# A nanobody against an Aha1-like domain

The target is an Activator of Hsp90 ATPase homologue 1/2-like C-terminal domain-containing protein from Actinomycetota, possibly just one domain of it.

Target sequence: MTVGRSKDAGWMIGVSETVASPVATVWDFMLSQDGLATWLGGDVTLQPEKGAPYETADGTTGEVRGFREHDRVRLTWRPKDRAHESTIQFTVSAKGNKGDKTTLRFHQERLTGPEEREAQRVHWRGVLDTIVHKLGNRD

Starting nanobody: EVQLVESGGGLVQAGGSLRLFCAASGFNFSSYNMAWLRQAPGKRREWVALIFITGYIDYADSVKDRFTISRDNAKNTVSLQMNSLKPEDTAIYFCARPFAGRYDLWGQGTQVTVSS

In silico complex, binder last:
Amino acid sequence: MTVGRSKDAGWMIGVSETVASPVATVWDFMLSQDGLATWLGGDVTLQPEKGAPYETADGTTGEVRGFREHDRVRLTWRPKDRAHESTIQFTVSAKGNKGDKTTLRFHQERLTGPEEREAQRVHWRGVLDTIVHKLGNRD
Amino acid sequence: EVQLVESGGGLVQAGGSLRLFCAASGFNFSSYNMAWLRQAPGKRREWVALIFITGYIDYADSVKDRFTISRDNAKNTVSLQMNSLKPEDTAIYFCARPFAGRYDLWGQGTQVTVSS
């Protein structure tokens, strides 16, 4: 169960997509109730303070590890049915210099091996594709 | 080994109903968004219905309120209930797996013909 002490502290994965929306629009969606329900879980409000706990309606728990407006949210993350905690992060960043595009990235670390890493890559890609579809419908 | 297989197509009178089924195998079905598309003769293939792993569902305007997509992750199936069918719904219907802005897996398709 425990990965021994290593420099990298486990396996990592990231997925990203560029959307035709300003950073503020993507950020506001990600923290809206509809956005949170899509990527984190329902009936949750995140407090921006480091160490603030959260729990979603379906039993996902964790703490805020980083929160920088229009930039990133970093959380510890343990869905009810998972054996261990991991760390997830999304970032938003402007693409180009016209203010009309954003790269949205999910990152996850502290995974236990390549099989879990692949399963989580597929999961976050599915979540990301959902967000992209929803953002396209707002315009 | 990784495949999608559609069934349930056929001939139906205008105003009638059909239910299409898509059986998935060889991959972790519950982790993927799924779609139904269709291609009428001489027309481009068009998206009809999407069902996302998040539970979100969306439809093309032309079928909204008449078609219902659903999935059964225990049986690895996605279904399309088609009600109030019209002659313009005549097409080959495809089950497909959307992924990263494209469809990376397709079924063979099943013919739906709506007669007047």
């Amino acid at each position: 169960m425990t990965v021994g002490r290593s420099k990298d502290a486990g396996w990592m994965i990231g997925v990203s997509e560029t959307v035709a929306s300003p950073v503020a629009t993507v950020w506001d969606f990600m923290l809206s109730q509809d956005g949170l329900a899509t990527w984190l879980g329902g009936d949750v409000t995140l407090q921006p303070e480091k160490g603030a706990p959260y729990e979603t309606a379906d039993g996902t728990t964790g703490e805020v590890r980083g929160f920088r407006e229009h930039d990133r949210v970093r959380l510890t993350w343990r869905p009810k049915d998972r054996a261990h905690e991991s760390t997830i992060q999304f970032t938003v960043s402007a693409k180009g210099n016209k203010g009309d595009k954003t790269t949205l990235r999910f990152h996850q670390e502290r995974l236990t091996g390549p099989e879990e890493r692949e399963a989580q890559r597929v999961h976050w890609r599915g979540v990301l594709d959902t967000i992209v579809h929803k953002l396209g419908n707002r315009d | 080994e990784v495949q999608l297989v559609e069934s349930g197509g056929g001939l139906v009178q205008a105003g009638g109903s059909l239910r299409l089924f898509c059986a998935a195998s060889g991959f972790n079905f519950s982790s993927y968004n799924m779609a139904w598309l269709r291609q009428a003769p001489g027309k481009r293939r068009e998206w009809v219905a999407l069902i996302f792993i998040t539970g979100y569902i969306d439809y093309a305007d032309s079928v909204k309120d008449r078609f219902t997509i659903s999935r059964d992750n225990a049986k690895n199936t996605v279904s399309l209930q088609m009600n109030s069918l019209k002659p313009e719904d005549t097409a080959i219907y495809f089950c497909a797996r959307p992924f990263a802005g494209r469809y990376d897996l397709w079924g063979q398709g099943t013919q739906v013909t709506v007669s007047s």

The site is a helical stretch of the target, roughly Val122 to Asn137, with a strand alongside. Numbering is sequential along each chain and follows no antibody scheme. Every structure and binding effect here is predicted by computation, not measured.

Each trial makes one or more swaps in the template, the best design so far. Initially, the binder's CDR1 meets target Val122 and Gly126, CDR2 lies over Thr130 and His133, and CDR3 reaches Arg125 and Asp129.

## CDR1 and CDR2 along the helix

Trial 1, T54F in CDR2, sends computed binding sharply down. Binder Thr54 rests against target Thr130, whereas the phenylalanine variant cannot be placed reliably. A large, wholly nonpolar ring may suit this spot poorly.

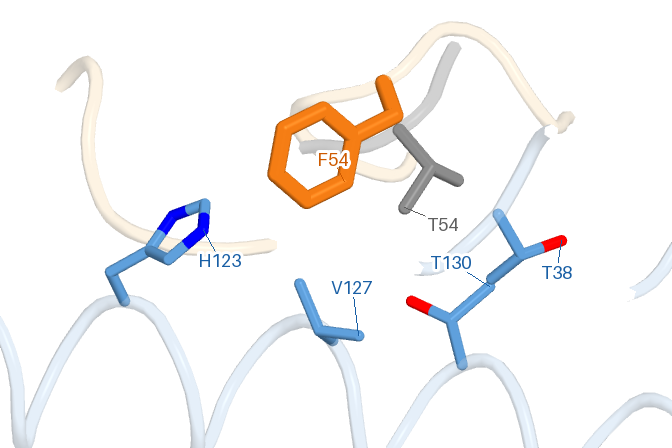
T54F laid onto the template's pose near target His123, Val127 and Thr130, with the old side chain gray, the new one orange and target residues blue. The close-ups each come from a single predicted structure, whose polar contacts are dashed; the text counts only contacts that most of the models share.

Trial 2, N33D in CDR1, scores far below the template. Binder Asn33 hydrogen-bonds to the backbone of target Gly126, and with aspartate no dependable complex emerges. The swap plausibly costs twice, removing a hydrogen-bond donor and putting negative charge near target Asp129.

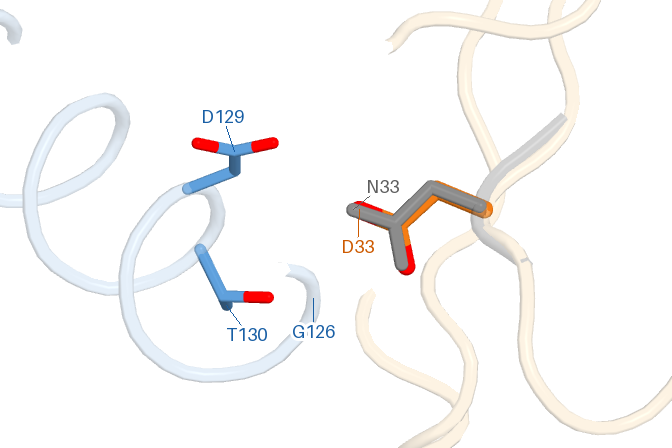
N33D overlaid on the template's pose beside target Gly126, Asp129 and Thr130.

Trial 3, F52P in CDR2, leaves computed binding about level. Proline keeps the contact with target Thr130 but gives up His133. Around it, binder Ile53 gains target His123, Thr54 bonds to the backbone of Thr38, and Tyr56 trades Lys134 for Asp34. These gains may offset the losses. The starting design remains the template.

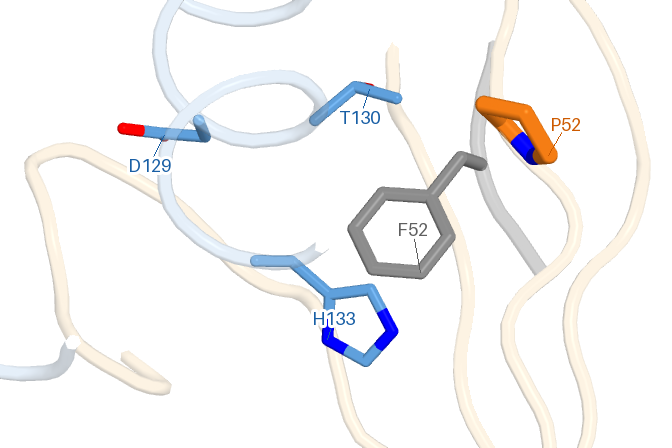
F52P with target Asp129, Thr130 and His133.

## The loops around target Arg125 and Asp129

Trial 4, S31N+T54H+P98R+A100I, spans all the CDRs and is predicted to stabilize the complex. Binder Asn31 settles against target Val122, which serine only grazed, and His54 lies on His123 and Val127 in place of Thr130. In CDR3, Arg98 forms a salt bridge with target Asp129, where proline had no lasting contact. Ile100 loses alanine's backbone bond to Asp129 but extends from Arg125 to Glu17 and Leu128.

Target Asp129 also picks up binder Phe52, the Gly101 backbone and Asn33, which leaves Gly126, while binder Tyr32 releases Val122. Charge pairing and fuller packing probably help, though no swap can be credited alone. The whole set enters the template.

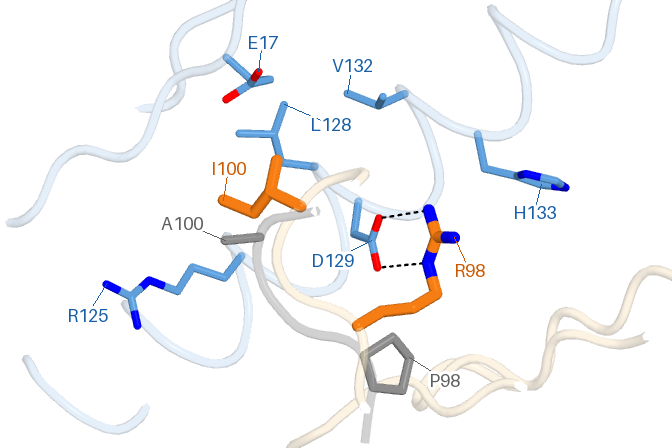
A100I and P98R among target Glu17, Arg125, Leu128 and Asp129.

With trial 5, F99L in CDR3, computed binding goes up. Leucine leans on target Arg125 as phenylalanine did. The changes are nearby: binder Tyr32 and the Asn31 backbone now engage Arg125, and Ile100 adds target Asp129. The smaller hydrophobic side chain may let CDR1 draw closer. Leu99 is carried forward.

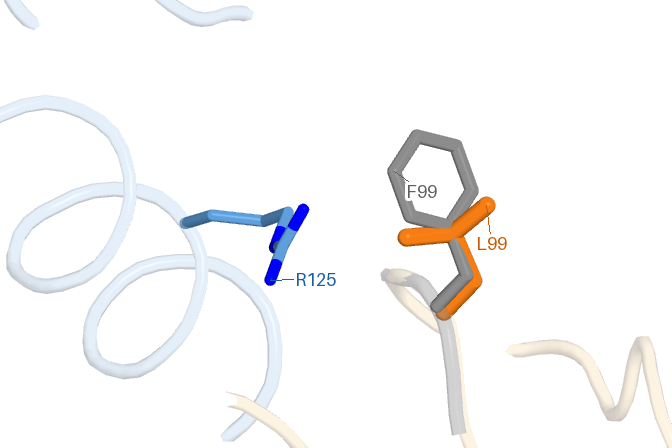
F99L beside target Arg125.

Trial 6, L50D+L99D+I100H+G101K, is predicted to destabilize the complex severely. In the template, binder Leu50 in CDR2 covers target His133, Leu99 and Ile100 flank Arg125, and the Gly101 backbone bonds to Asp129. The variant has no trustworthy placement. Replacing so much nonpolar surface with polar or charged groups is a likely cause, but the swaps cannot be separated.

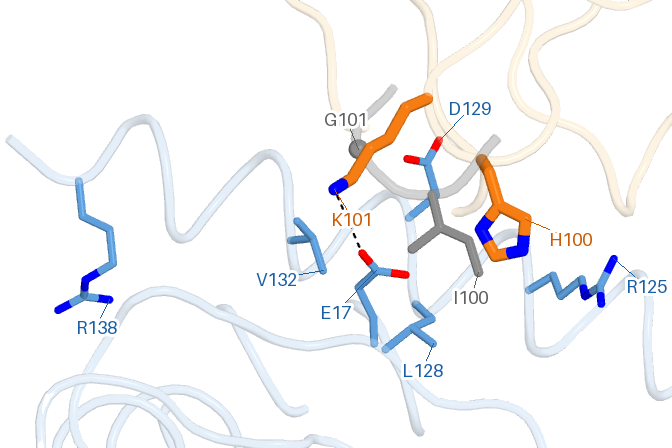
I100H and G101K near target Glu17, Arg125, Leu128 and Asp129.

## CDR2 and its neighboring loops

The variant in trial 7, Y56D in CDR2, is predicted to bind much more weakly. Binder Tyr56 spans target Thr130 and Lys134. Aspartate forms a salt bridge with Lys134, but loses Thr130 and sits near the like-charged target Asp34. Binder Tyr32 also leaves Arg125. The new ion pair apparently cannot repay the lost packing and added repulsion.

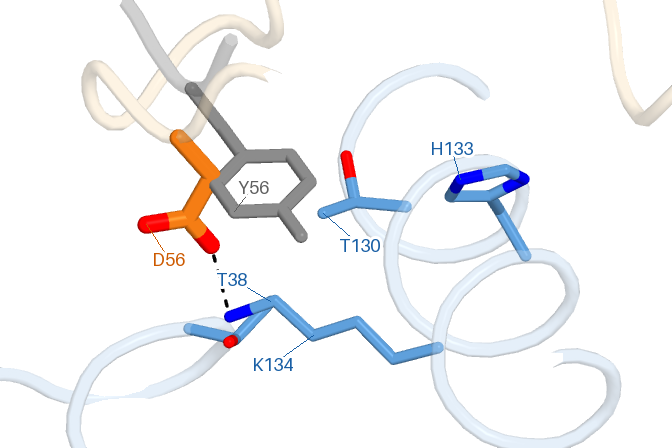
Y56D with target Thr130, His133 and Lys134.

Trial 8, H54T+R98M+L99G+Y103F, scores far below the template, and its binding geometry is uncertain. In the template, binder His54 hydrogen-bonds to target His123 and lies against Gly126 and Val127. The CDR3 swaps remove Arg98's charge opposite target Asp129, Leu99's side chain beside Arg125, and the hydroxyl of Tyr103, which only brushes Asp139. Any of these losses could contribute.

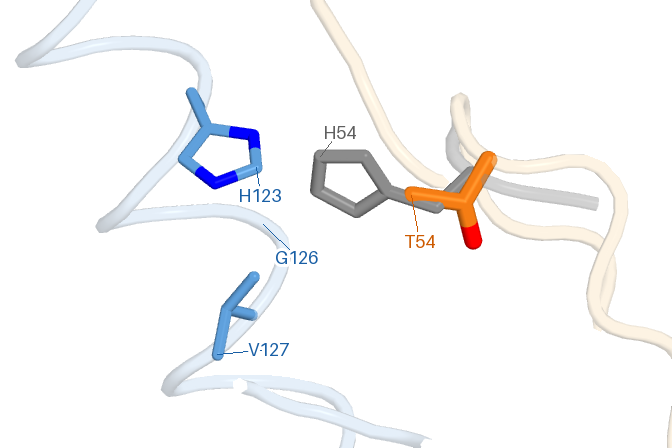
H54T laid onto the template's pose by target His123, Gly126 and Val127.

In trial 9, Y56F, computed binding drops steeply. The CDR2 ring still meets target Thr130 and Lys134 and even adds His133, but binder Asn31 and Tyr32 both lose Arg125. Tyrosine's hydroxyl may help set the binder's angle, although the local contacts do not explain so large a fall.

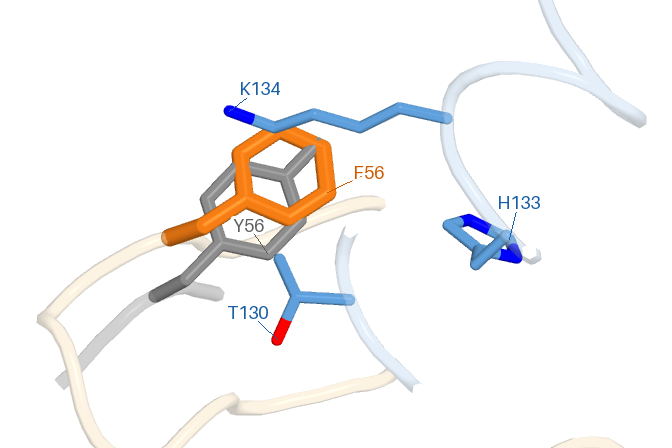
Y56F against target Thr130, His133 and Lys134.

Trial 10, F52I in CDR2, is predicted to destabilize the complex greatly. Binder Phe52 covers target Asp129, Thr130 and His133, while isoleucine only skims Gly126, Asp129 and Thr130. CDR1 again loses Arg125. Isoleucine seems too short to replace the ring here. Proline was tolerated, but in an earlier template and with compensating contacts.

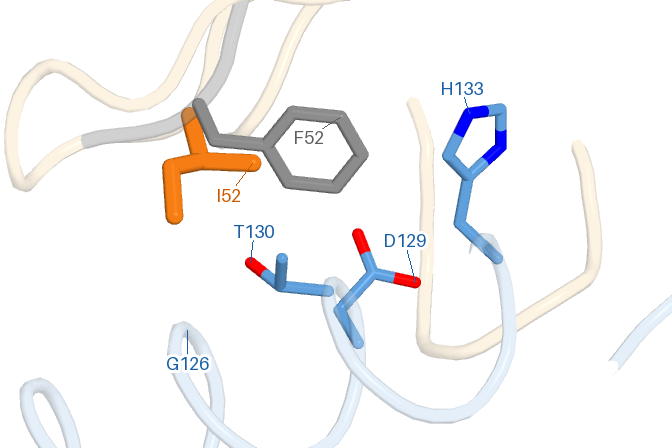
F52I near target Gly126, Asp129, Thr130 and His133.

## CDR1 and CDR3 on either side of target Arg125

Trial 11, N31R in CDR1, scores below the template. Arginine keeps target Val122 and gains a salt bridge with Glu118. However, the backbone bond to Arg125 goes, as does binder Tyr32's contact there. An exposed ion pair may be worth less than that close fit.

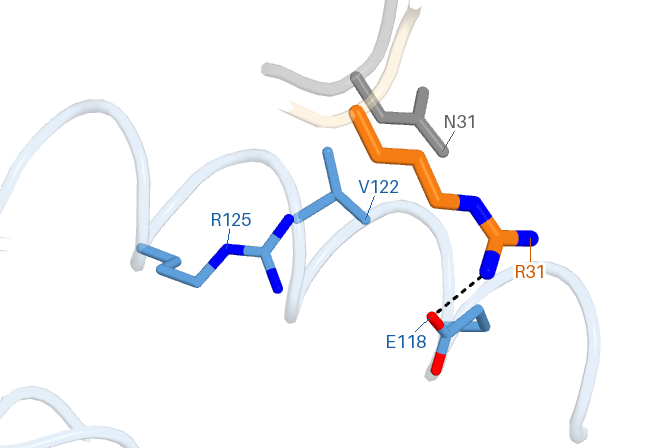
N31R with target Glu118, Val122 and Arg125.

For trial 12, I53V+G101L+R102N+Y103E, computed binding goes far down. In CDR2, the shorter Val53 loses isoleucine's hold on target Val122 and Gly126. In CDR3, Leu101 keeps the backbone bond to target Asp129 and adds Val132 and His133, while Asn102 and Glu103 make no lasting contact. Binder Asn33 and Asp58 gain bonds to target Gly126 and Asn137, respectively, but CDR1 loses Arg125 and His54 its bond to His123. The losses appear to dominate, with no single swap identifiable as the cause.

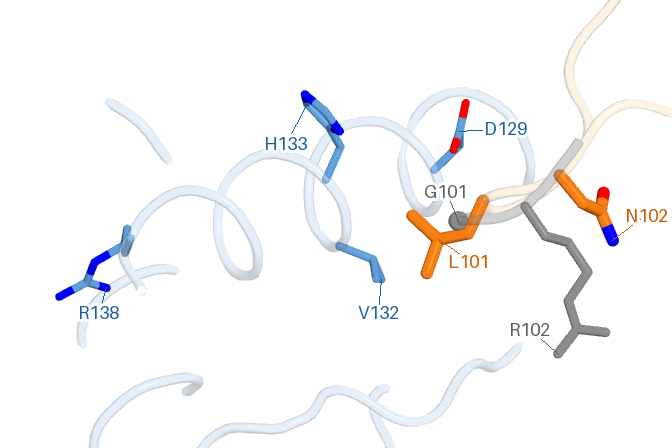
G101L and R102N near target Asp129, Val132 and His133.

## Side-chain shape against the helix

Trial 13, F52L in CDR2, is predicted to bind far more weakly. Binder Phe52's contacts with target Asp129, Thr130 and His133 give way to an unreliable model of the complex. Together with isoleucine, this suggests that hydrophobicity alone is insufficient and that this template depends on the broad, flat ring.

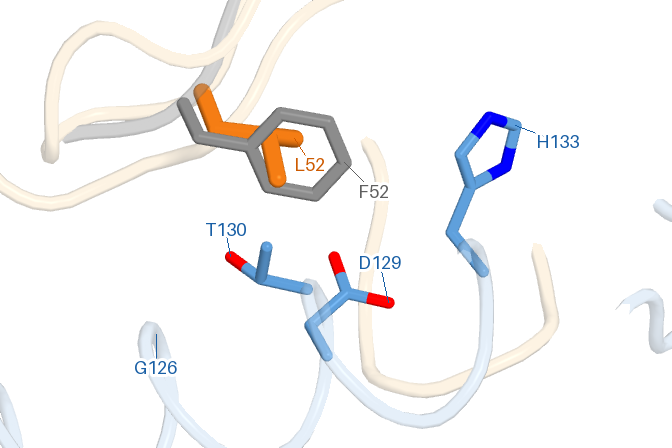
F52L beside target Gly126, Asp129, Thr130 and His133.

Trial 14, I100L in CDR3, scores far below the template. Leucine retains target Leu128 and Asp129 and adds a backbone bond to the latter, but misses Glu17 and Arg125. Binder Tyr56 gains His133, while CDR1 loses Arg125 and His54 its bond to His123. Since the side chains are isomers, the position of the branch probably governs the fit.

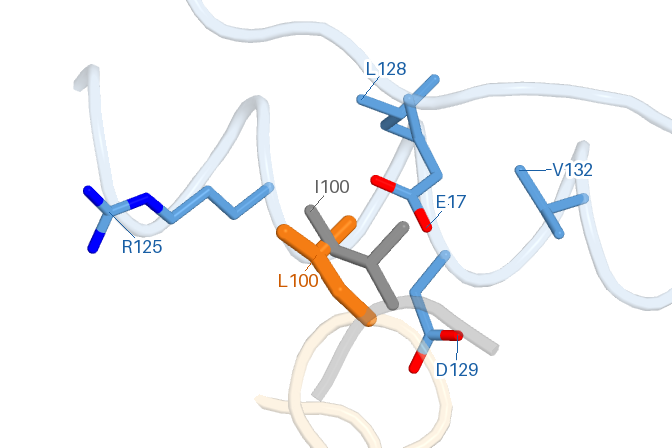
I100L among target Glu17, Arg125, Leu128 and Asp129.

Trial 15, N33G in CDR1, is predicted to stabilize the complex. Binder Asn33 hydrogen-bonds to target Asp129, whereas glycine makes no persistent contact, so the contacts do not explain the gain. Removing the side chain might ease crowding near Asp129, without the charge that aspartate introduced. Gly33 joins the template.

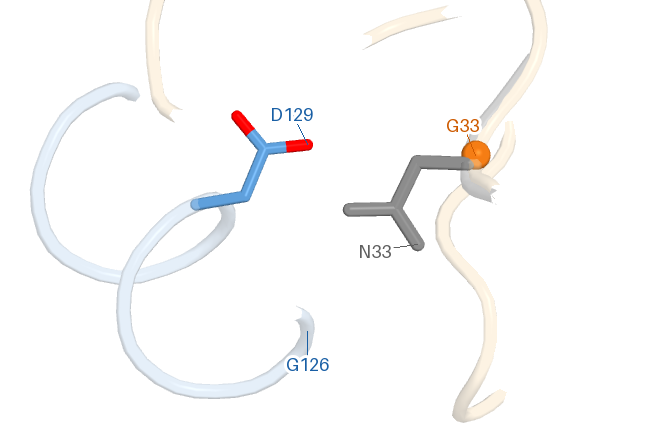
N33G near target Gly126 and Asp129.

## The whole interface

The best design carries S31N+N33G+T54H+P98R+F99L+A100I. It scores far above the start, and its interface is modelled with confidence.

Final sequence: EVQLVESGGGLVQAGGSLRLFCAASGFNFSNYGMAWLRQAPGKRREWVALIFIHGYIDYADSVKDRFTISRDNAKNTVSLQMNSLKPEDTAIYFCARRLIGRYDLWGQGTQVTVSS

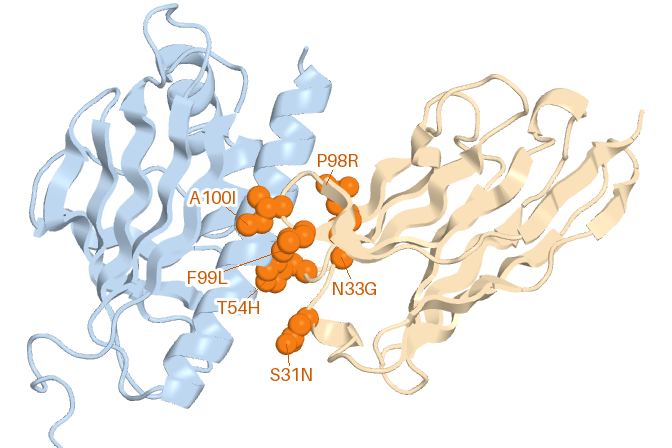
The final complex, with the target pale blue, the binder pale orange and side chains that differ from the start as orange spheres.

The predictions favor a binder that answers target Asp129 with a positive side chain, Arg98, and a backbone hydrogen bond from Gly101. Nearby, they favor branched Ile100 against target Glu17, Arg125 and Leu128, leucine over phenylalanine at binder position 99, and glycine at 33. Binder Arg102 pairs with Glu17 in the final model.

Along the helix, the favored design places aromatic Phe52 over target Asp129, Thr130 and His133, and Tyr56, hydroxyl included, against Thr130 and Lys134. Binder Asn31 and Ile53 cover Val122, and the polar ring of His54 bonds to His123. Target His133 is met by binder Leu50, framework Trp47 and Asp58, which also bonds to Asn137. Several of these roles, including those of Arg98 and His54, were never tested by a lone swap.

The predictions disfavor aspartate at binder positions 33 and 56, phenylalanine at 54, and salt bridges gained at the expense of close packing. They also warn against seemingly conservative swaps at 52, 56 and 100, where exact side-chain shape appears to matter.